Side-chain replacements in a nanobody directed at a DUF4920 protein

The nanobody covered a surface formed by a helix, the acidic and largely looped stretch that follows it, and neighbouring segments from earlier in the chain. This surface belonged to the target, a DUF4920 domain-containing protein from Alteromonadales. All structures and binding effects described here were computed, and none was measured.

Target sequence: MPILNKNKRVLGALLTFASLSMSGVSHAETLHFGEALTHQPPVAVSAILASPEAYLDKTVTIEGTVVGVCSMRGCWADIASDARFQKLRLKVQDGDMVFPMHAKGRKAIATGKLYAVHLSQAQTQRYLAALAKRNGEDFDPKTVTEGMAIYQVEPVAVDILD

Starting nanobody: QVQLQESGGGLVQPGGSLRLSCAASGFDFVIYGMGWVRQAPGEGREWVSAIGPIGSSTYYADSVKGRFTIARDNVKNTLYLLMDSLKSDDTAVYYCARAKSTFALGPDAFDYWGQGTQVTVSS

This is the structural model for those sequences.
């Protein structure tokens, strides 16, 4: 191995074009899911969450830091809002996109449709019971008499950047 | 009809503590995020703290983090704000607030407020 490097003056001549070999410098590879992103300007997550009815069933482009990913099947990723204490979930059917755990902390740009998930009373009870169990909180399901709505984006395109 | 009734305000010396309570009725308390906002004399409303449905997550303004604790009792339909290490600039009317949805707990996410309780921190 070292003998070949010493004898190759041709390699020296190629070094001028191999200077781009610095491509191995600590730059995380961009992950691409679904379709190619368009050049549509992002809508602020805070604007969507302040008035979700104005965006319901419409295609939006959003951006933000990935703050959570489904550890089971990778079928969702939570995007932090530009406003503090807010996030918006990208949710796909199992297998359509698989978001890896290492996406957490990276910036994402996503395009997709905002939709409402209208949980029945029973679905709301189960959702909140599971949430309470994971967080060690007390919860009596009988305190729920109505369903709740949650809002999510079904993406057609997601890029996860460095 | 939605009702939020705050109590527990009062006059306290700097470094003191208070616990604010908010009795909620007229809605399924447990499915809503809840929060506290405050308004000092001559100022706009300032978001203070929020807590998710059930109590699954808590959030604090930088000005109160480490000193205030938000909590909820979903059996009694009561929201709390435990305030420690009070400073004179914590003087304000404190309002209990209900969020519109489970994933929006910032200042623009609230649709109902109570009538407020006065907290005065003065030596």

Numbering is sequential along each chain and follows no antibody scheme; residues belong to the binder unless assigned to the target. Initially, CDR1 lay along target T143 to E146, CDR2 met target F85 and the helix bearing target L128 and L131, and CDR3 reached target A50, M148 and I150. Each step began from the best design so far.

(1) Y32N/S56H/Y59W/F103S lowered predicted affinity. The original residues had touched target E146 (lightly), L131, F85 and I150, respectively. With all three loops altered and no reliable model of the complex, no single replacement could be blamed.

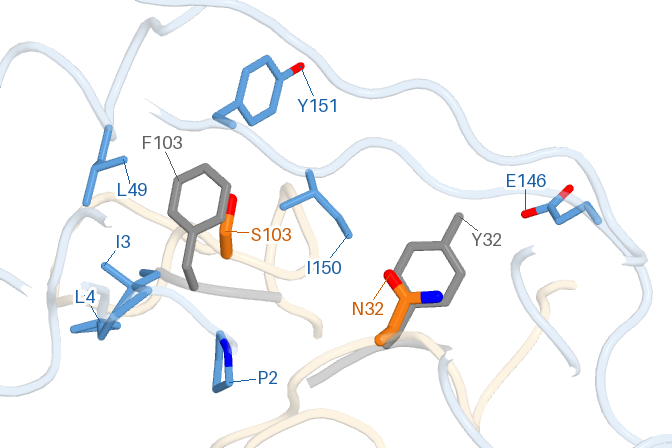
F103S and Y32N are shown with target L49, E146, I150 and Y151, with old side chains gray, new ones orange and target residues blue. Each close-up shows one of several predicted models, with close polar atoms joined by dashes; only those that persist from model to model count as bonds in the text.

(2) With D28N, predicted affinity rose. In CDR1, aspartate had hydrogen-bonded to target T145 and the backbone of T145 and E146, but held its negative charge near that glutamate. Asparagine kept these bonds and added one to the target T143 backbone, while V30 gained contact with target V144. Relief of repulsion and the amide's ability to donate hydrogen bonds probably explained the gain. N28 was carried forward.

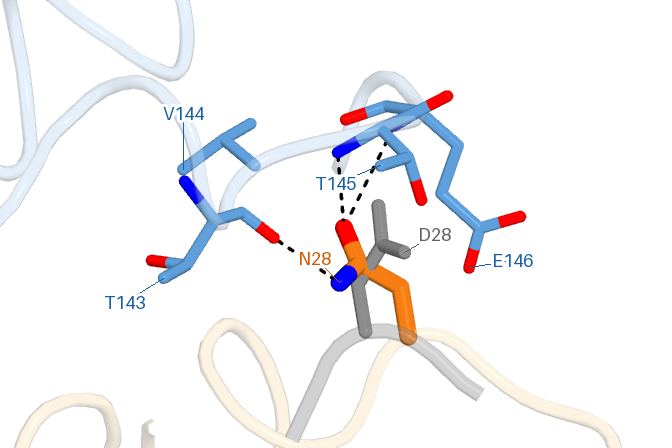
D28N is shown beside target T143 to E146.

(3) N28D/F103A/A104G/L105G made predicted affinity fall sharply and left the binding mode uncertain. Besides restoring the charge, it trimmed CDR3, where F103 had rested against target Y127 and I150, and A104 against target L49 and Q86. Since the starting design accommodated D28, lost packing or added flexibility in CDR3 probably contributed.

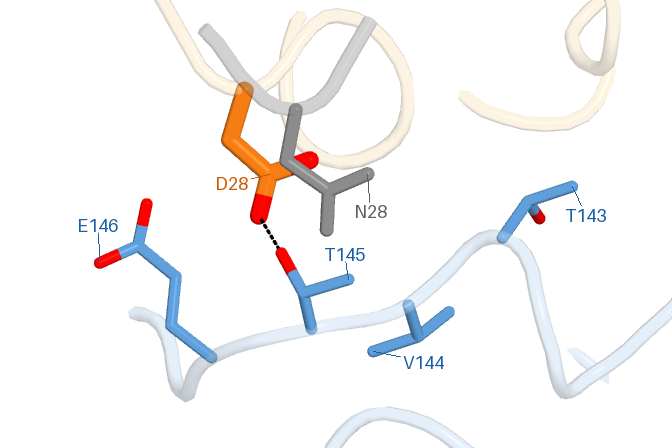
N28D appears with target T143 to E146.

(4) After N28E/Y32D/I54V/G106R, predicted affinity fell steeply. No dependable complex emerged, but N28 and Y32 had both bordered target E146, so two new carboxylates there may have been repelled. The CDR2 and CDR3 replacements could also have contributed.

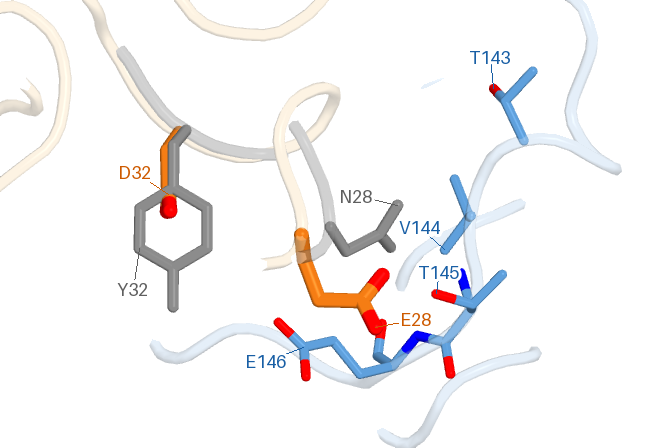
N28E and Y32D are superimposed on the earlier pose beside target T143 to E146.

(5) I31D produced a large fall in predicted affinity. This CDR1 isoleucine had nestled among target L128, V144, E146 and M148. Although the variant could not be placed reliably, aspartate presumably suited neither the hydrophobic neighbours nor the acidic one.

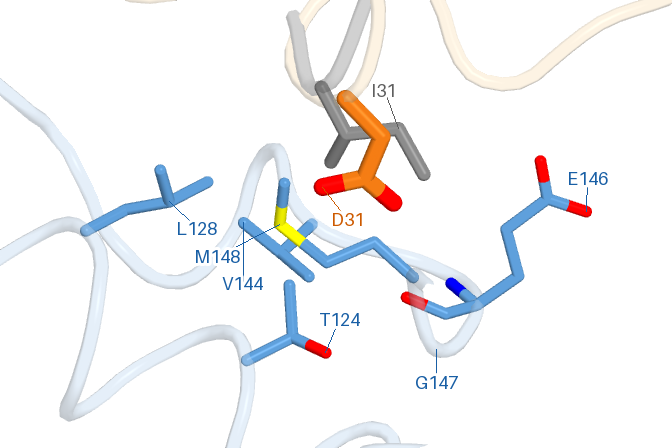
I31D is overlaid on the earlier pose with target L128, V144, E146 and M148.

(6) When P53R was introduced in CDR2, predicted affinity fell greatly. Proline had only grazed target L128. A long, charged side chain may have been hard to accommodate beside that leucine, though no trustworthy structure was available to show this.

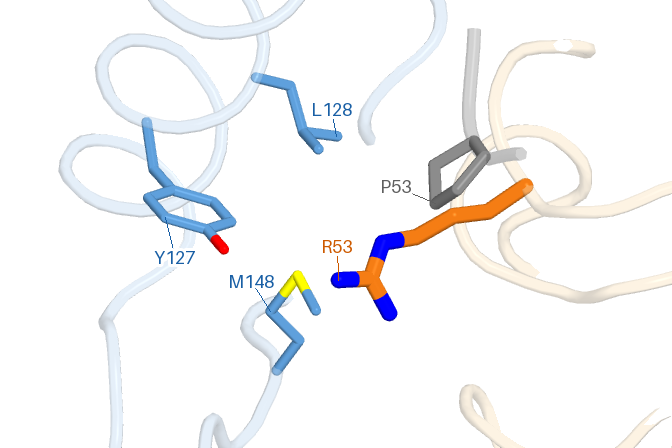
P53R is shown with target Y127, L128 and M148.

(7) F103H left predicted affinity essentially unchanged. Contacts of this CDR3 ring moved from target Y127 and I150 to target L49 and Y151, suggesting that one set of partners could substitute for another. Phenylalanine was retained.

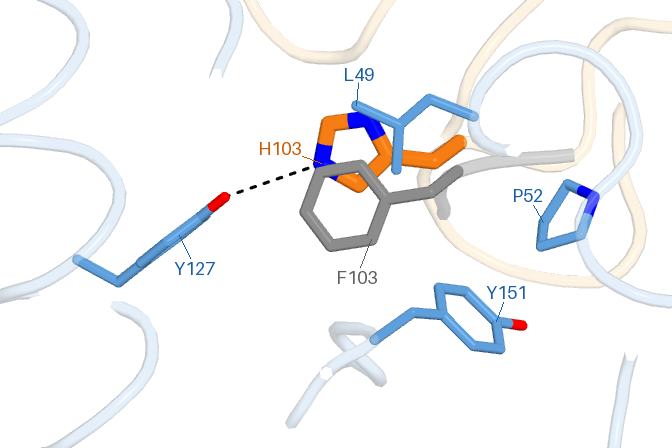
F103H appears with target L49, Y127 and Y151, the old binder overlaid on the new pose.

(8) With N28Q, predicted affinity fell. Glutamine preserved the hydrogen bonds to target T145 and E146, but lost the bond to target T143 and the packing against E146, while V30 parted from target V144. The longer amide apparently fitted this stretch less well.

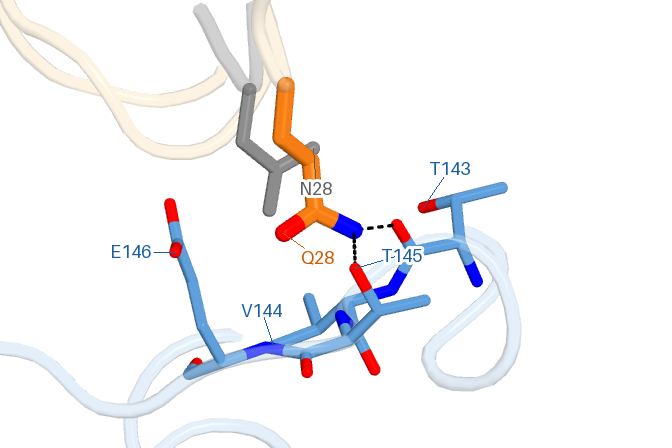
N28Q is drawn alongside target T143 to E146.

(9) N28R sharply lowered predicted affinity. A positive charge might have seemed complementary to target E146, yet no convincing complex resulted. Arginine was probably too long to reproduce asparagine's close backbone bonds.

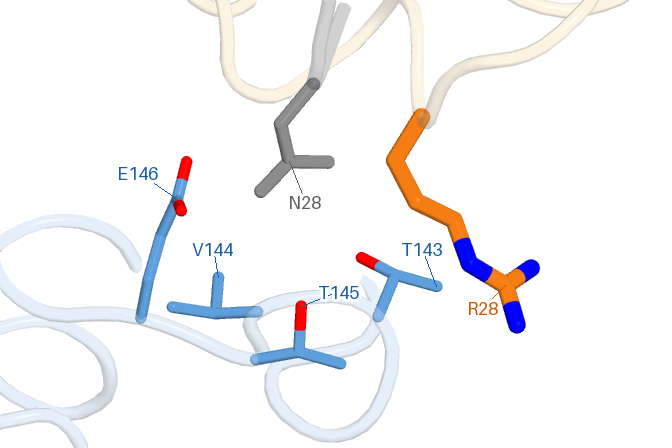
N28R is shown with target T143 to E146.

(10) Y32L brought a steep fall in predicted affinity. Tyrosine had merely brushed target E146, and leucine made no persistent contact. However, N28 lost its backbone bonds to target T143 and T145 and its packing against target V144, suggesting that the ring helped position CDR1.

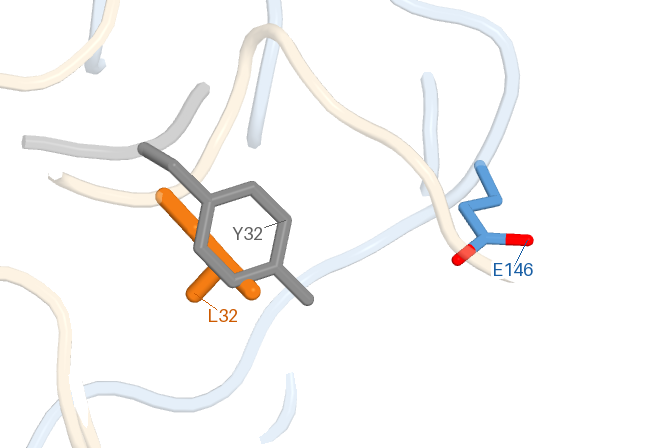
Y32L appears beside target E146.

(11) Under N28R/A104I, predicted affinity fell far below that of the best design so far. The binding mode was unresolved. Because N28R alone had been similarly damaging, the effect of a larger side chain near target L49 and Q86 remained unknown.

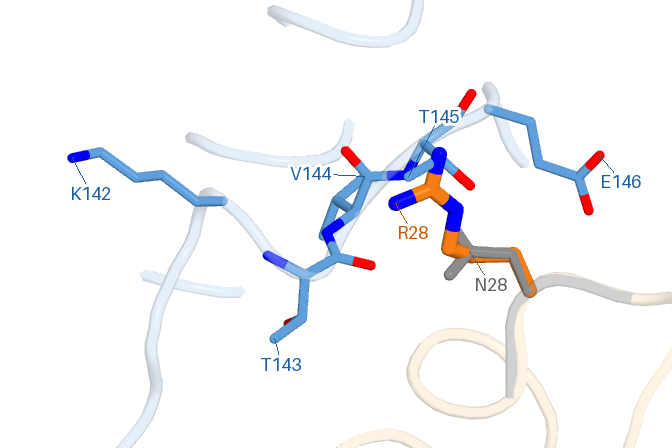
N28R is superimposed on the earlier pose with target K142 to E146.

(12) N28I/Y59I lowered predicted affinity substantially. I28 still lay against target V144 to E146 but formed no hydrogen bonds, and I59 lacked tyrosine's contact with target F85. V30 also left target T143 and V144. These losses apparently outweighed a new contact between I54 and target E137.

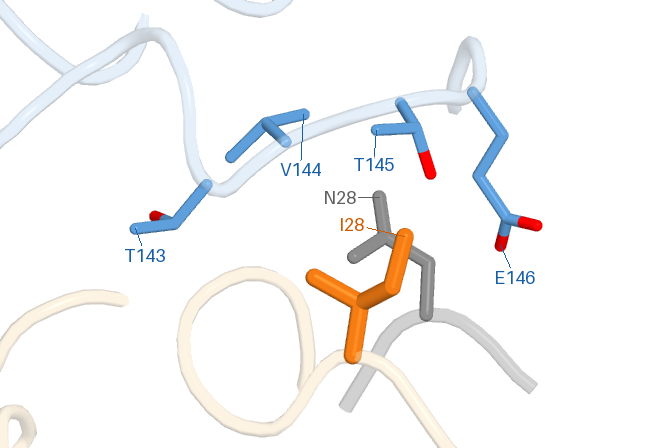
N28I is drawn with target T143 to E146.

(13) With I54V/S56L/S57G/F110Y, predicted affinity rose. The smaller V54 kept target L128 and F139 but released L131 and A132, while L56 traded a backbone hydrogen bond for packing across target L131, N135 and E137. G57 skimmed target F85, and Y110 made no lasting contact. Elsewhere, Y59 bonded to the target R84 backbone and S101 met target P52, although F103 left target Y127 and I150. Leucine's broader cover of the helix may have helped, but its effect was not isolated. All four replacements were kept.

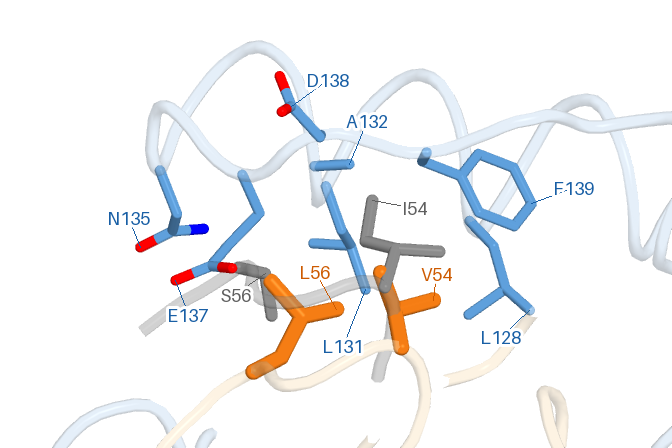
I54V and S56L are shown with target L128, L131, A132, N135, E137 and F139.

(14) V30L/G55Q/Y59D/K100H caused predicted affinity to fall heavily. V30 had fitted against target F139, T143 and V144, G55 had bordered target E137, and Y59 had engaged target A83 and R84. Crowding or loss of the tyrosine ring were plausible causes, but the model was too uncertain to distinguish them.

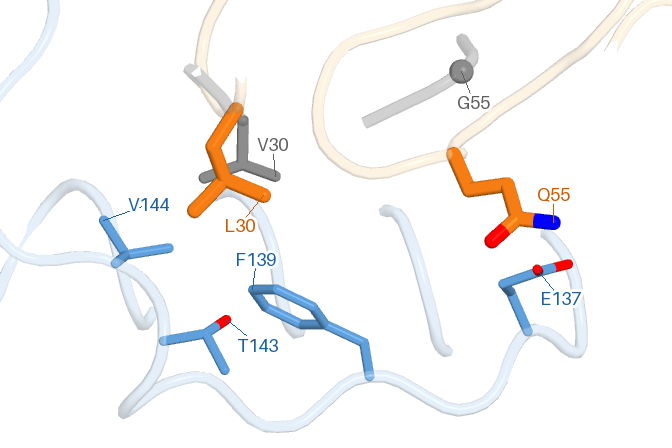
V30L and G55Q appear with target E137, F139, T143 and V144.

(15) P53L/G106S raised predicted affinity, and both replacements were carried forward. Whereas proline had scarcely reached target M148, leucine packed against both it and target L128. S106, like the glycine, made no stable contact, so hydrophobic packing by L53 seemed the likelier cause, although an indirect effect of serine remained possible. F103 gained target S46, while N28 lost its bond to target T143 and I31 left target L128 and V144.

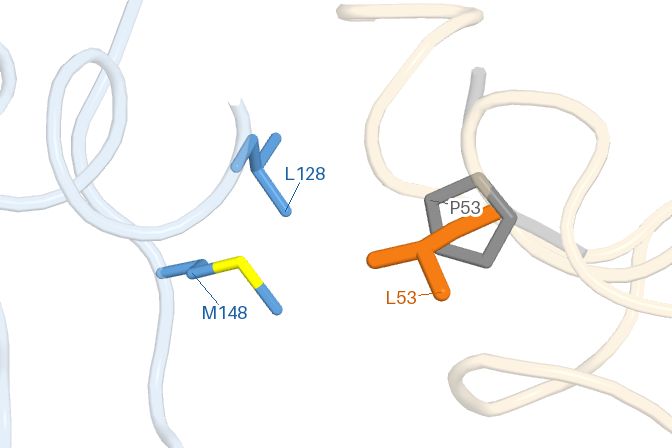
P53L is shown with target L128 and M148.

(16) Following V54F/K100V/S101M/F103I, predicted affinity fell sharply, and no reliable pose was found. S101 had bonded to the target L49 backbone, and F103 had covered target S46, L49, A50 and Q86. Disrupting these contacts, or crowding target L128 and F139 with F54, could have been responsible.

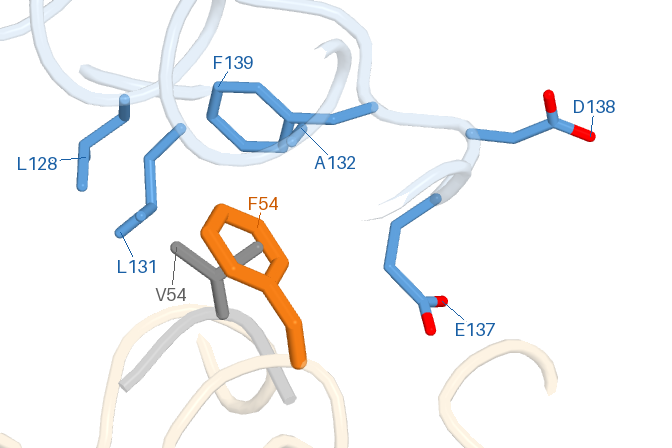
V54F is drawn with target L128, L131, A132 and F139.

(17) V54W/L56D/Y59F/F103L gave a large fall in predicted affinity. Tryptophan spread across the helix, but D56 lost leucine's contacts there and with acidic target E137. F59, lacking the hydroxyl, lost the hydrogen bonds to target R84 and Q86, and L103 retained only target A50. N28 and V30 also shed contacts. The wider packing at position 54 apparently could not compensate.

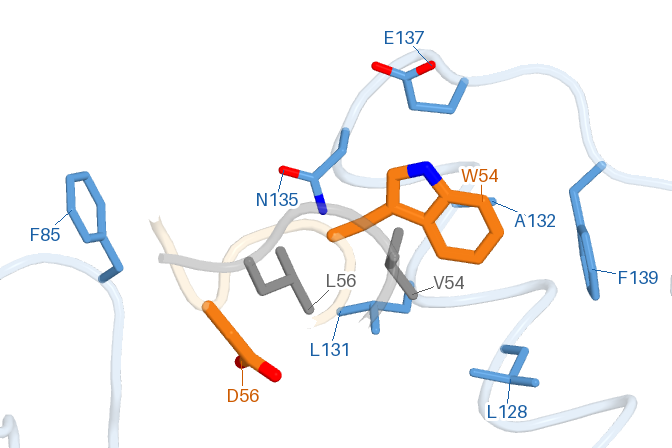
V54W and L56D appear with target F85, L128, L131, N135, E137 and F139, the old binder overlaid on the new pose.

The best design overall came from step 15 and carried D28N/P53L/I54V/S56L/S57G/G106S/F110Y. Its predicted affinity was far above that of the start, and its interface was modelled with confidence.

Final nanobody: QVQLQESGGGLVQPGGSLRLSCAASGFNFVIYGMGWVRQAPGEGREWVSAIGLVGLGTYYADSVKGRFTIARDNVKNTLYLLMDSLKSDDTAVYYCARAKSTFALSPDAYDYWGQGTQVTVSS

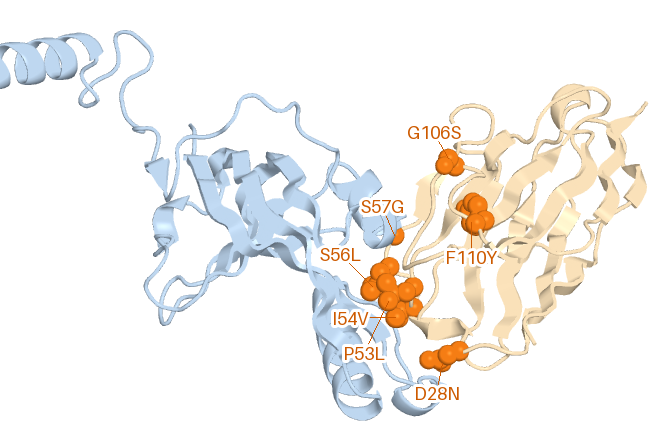
The final complex is shown with the target pale blue, the binder pale orange and side chains differing from the start as orange spheres.

Against this target, the predictions favoured a short, neutral amide at binder position 28, hydrogen-bonded to target T145 and supported by hydrophobic V30 and I31 and aromatic Y32. In CDR2 they favoured aliphatic side chains at 53, 54 and 56 over target L128, L131, F139 and M148, with tyrosine at 59 bonding to target R84 and Q86, although this evidence came mostly from combined replacements. In CDR3, S101 and a ring at 103 engaged the region around target L49, with histidine comparable to phenylalanine when tried. They disfavoured charged or longer side chains at 28, aspartate at 31, leucine at 32 and arginine at 53, as well as combinations that removed the ring at 59 or 103.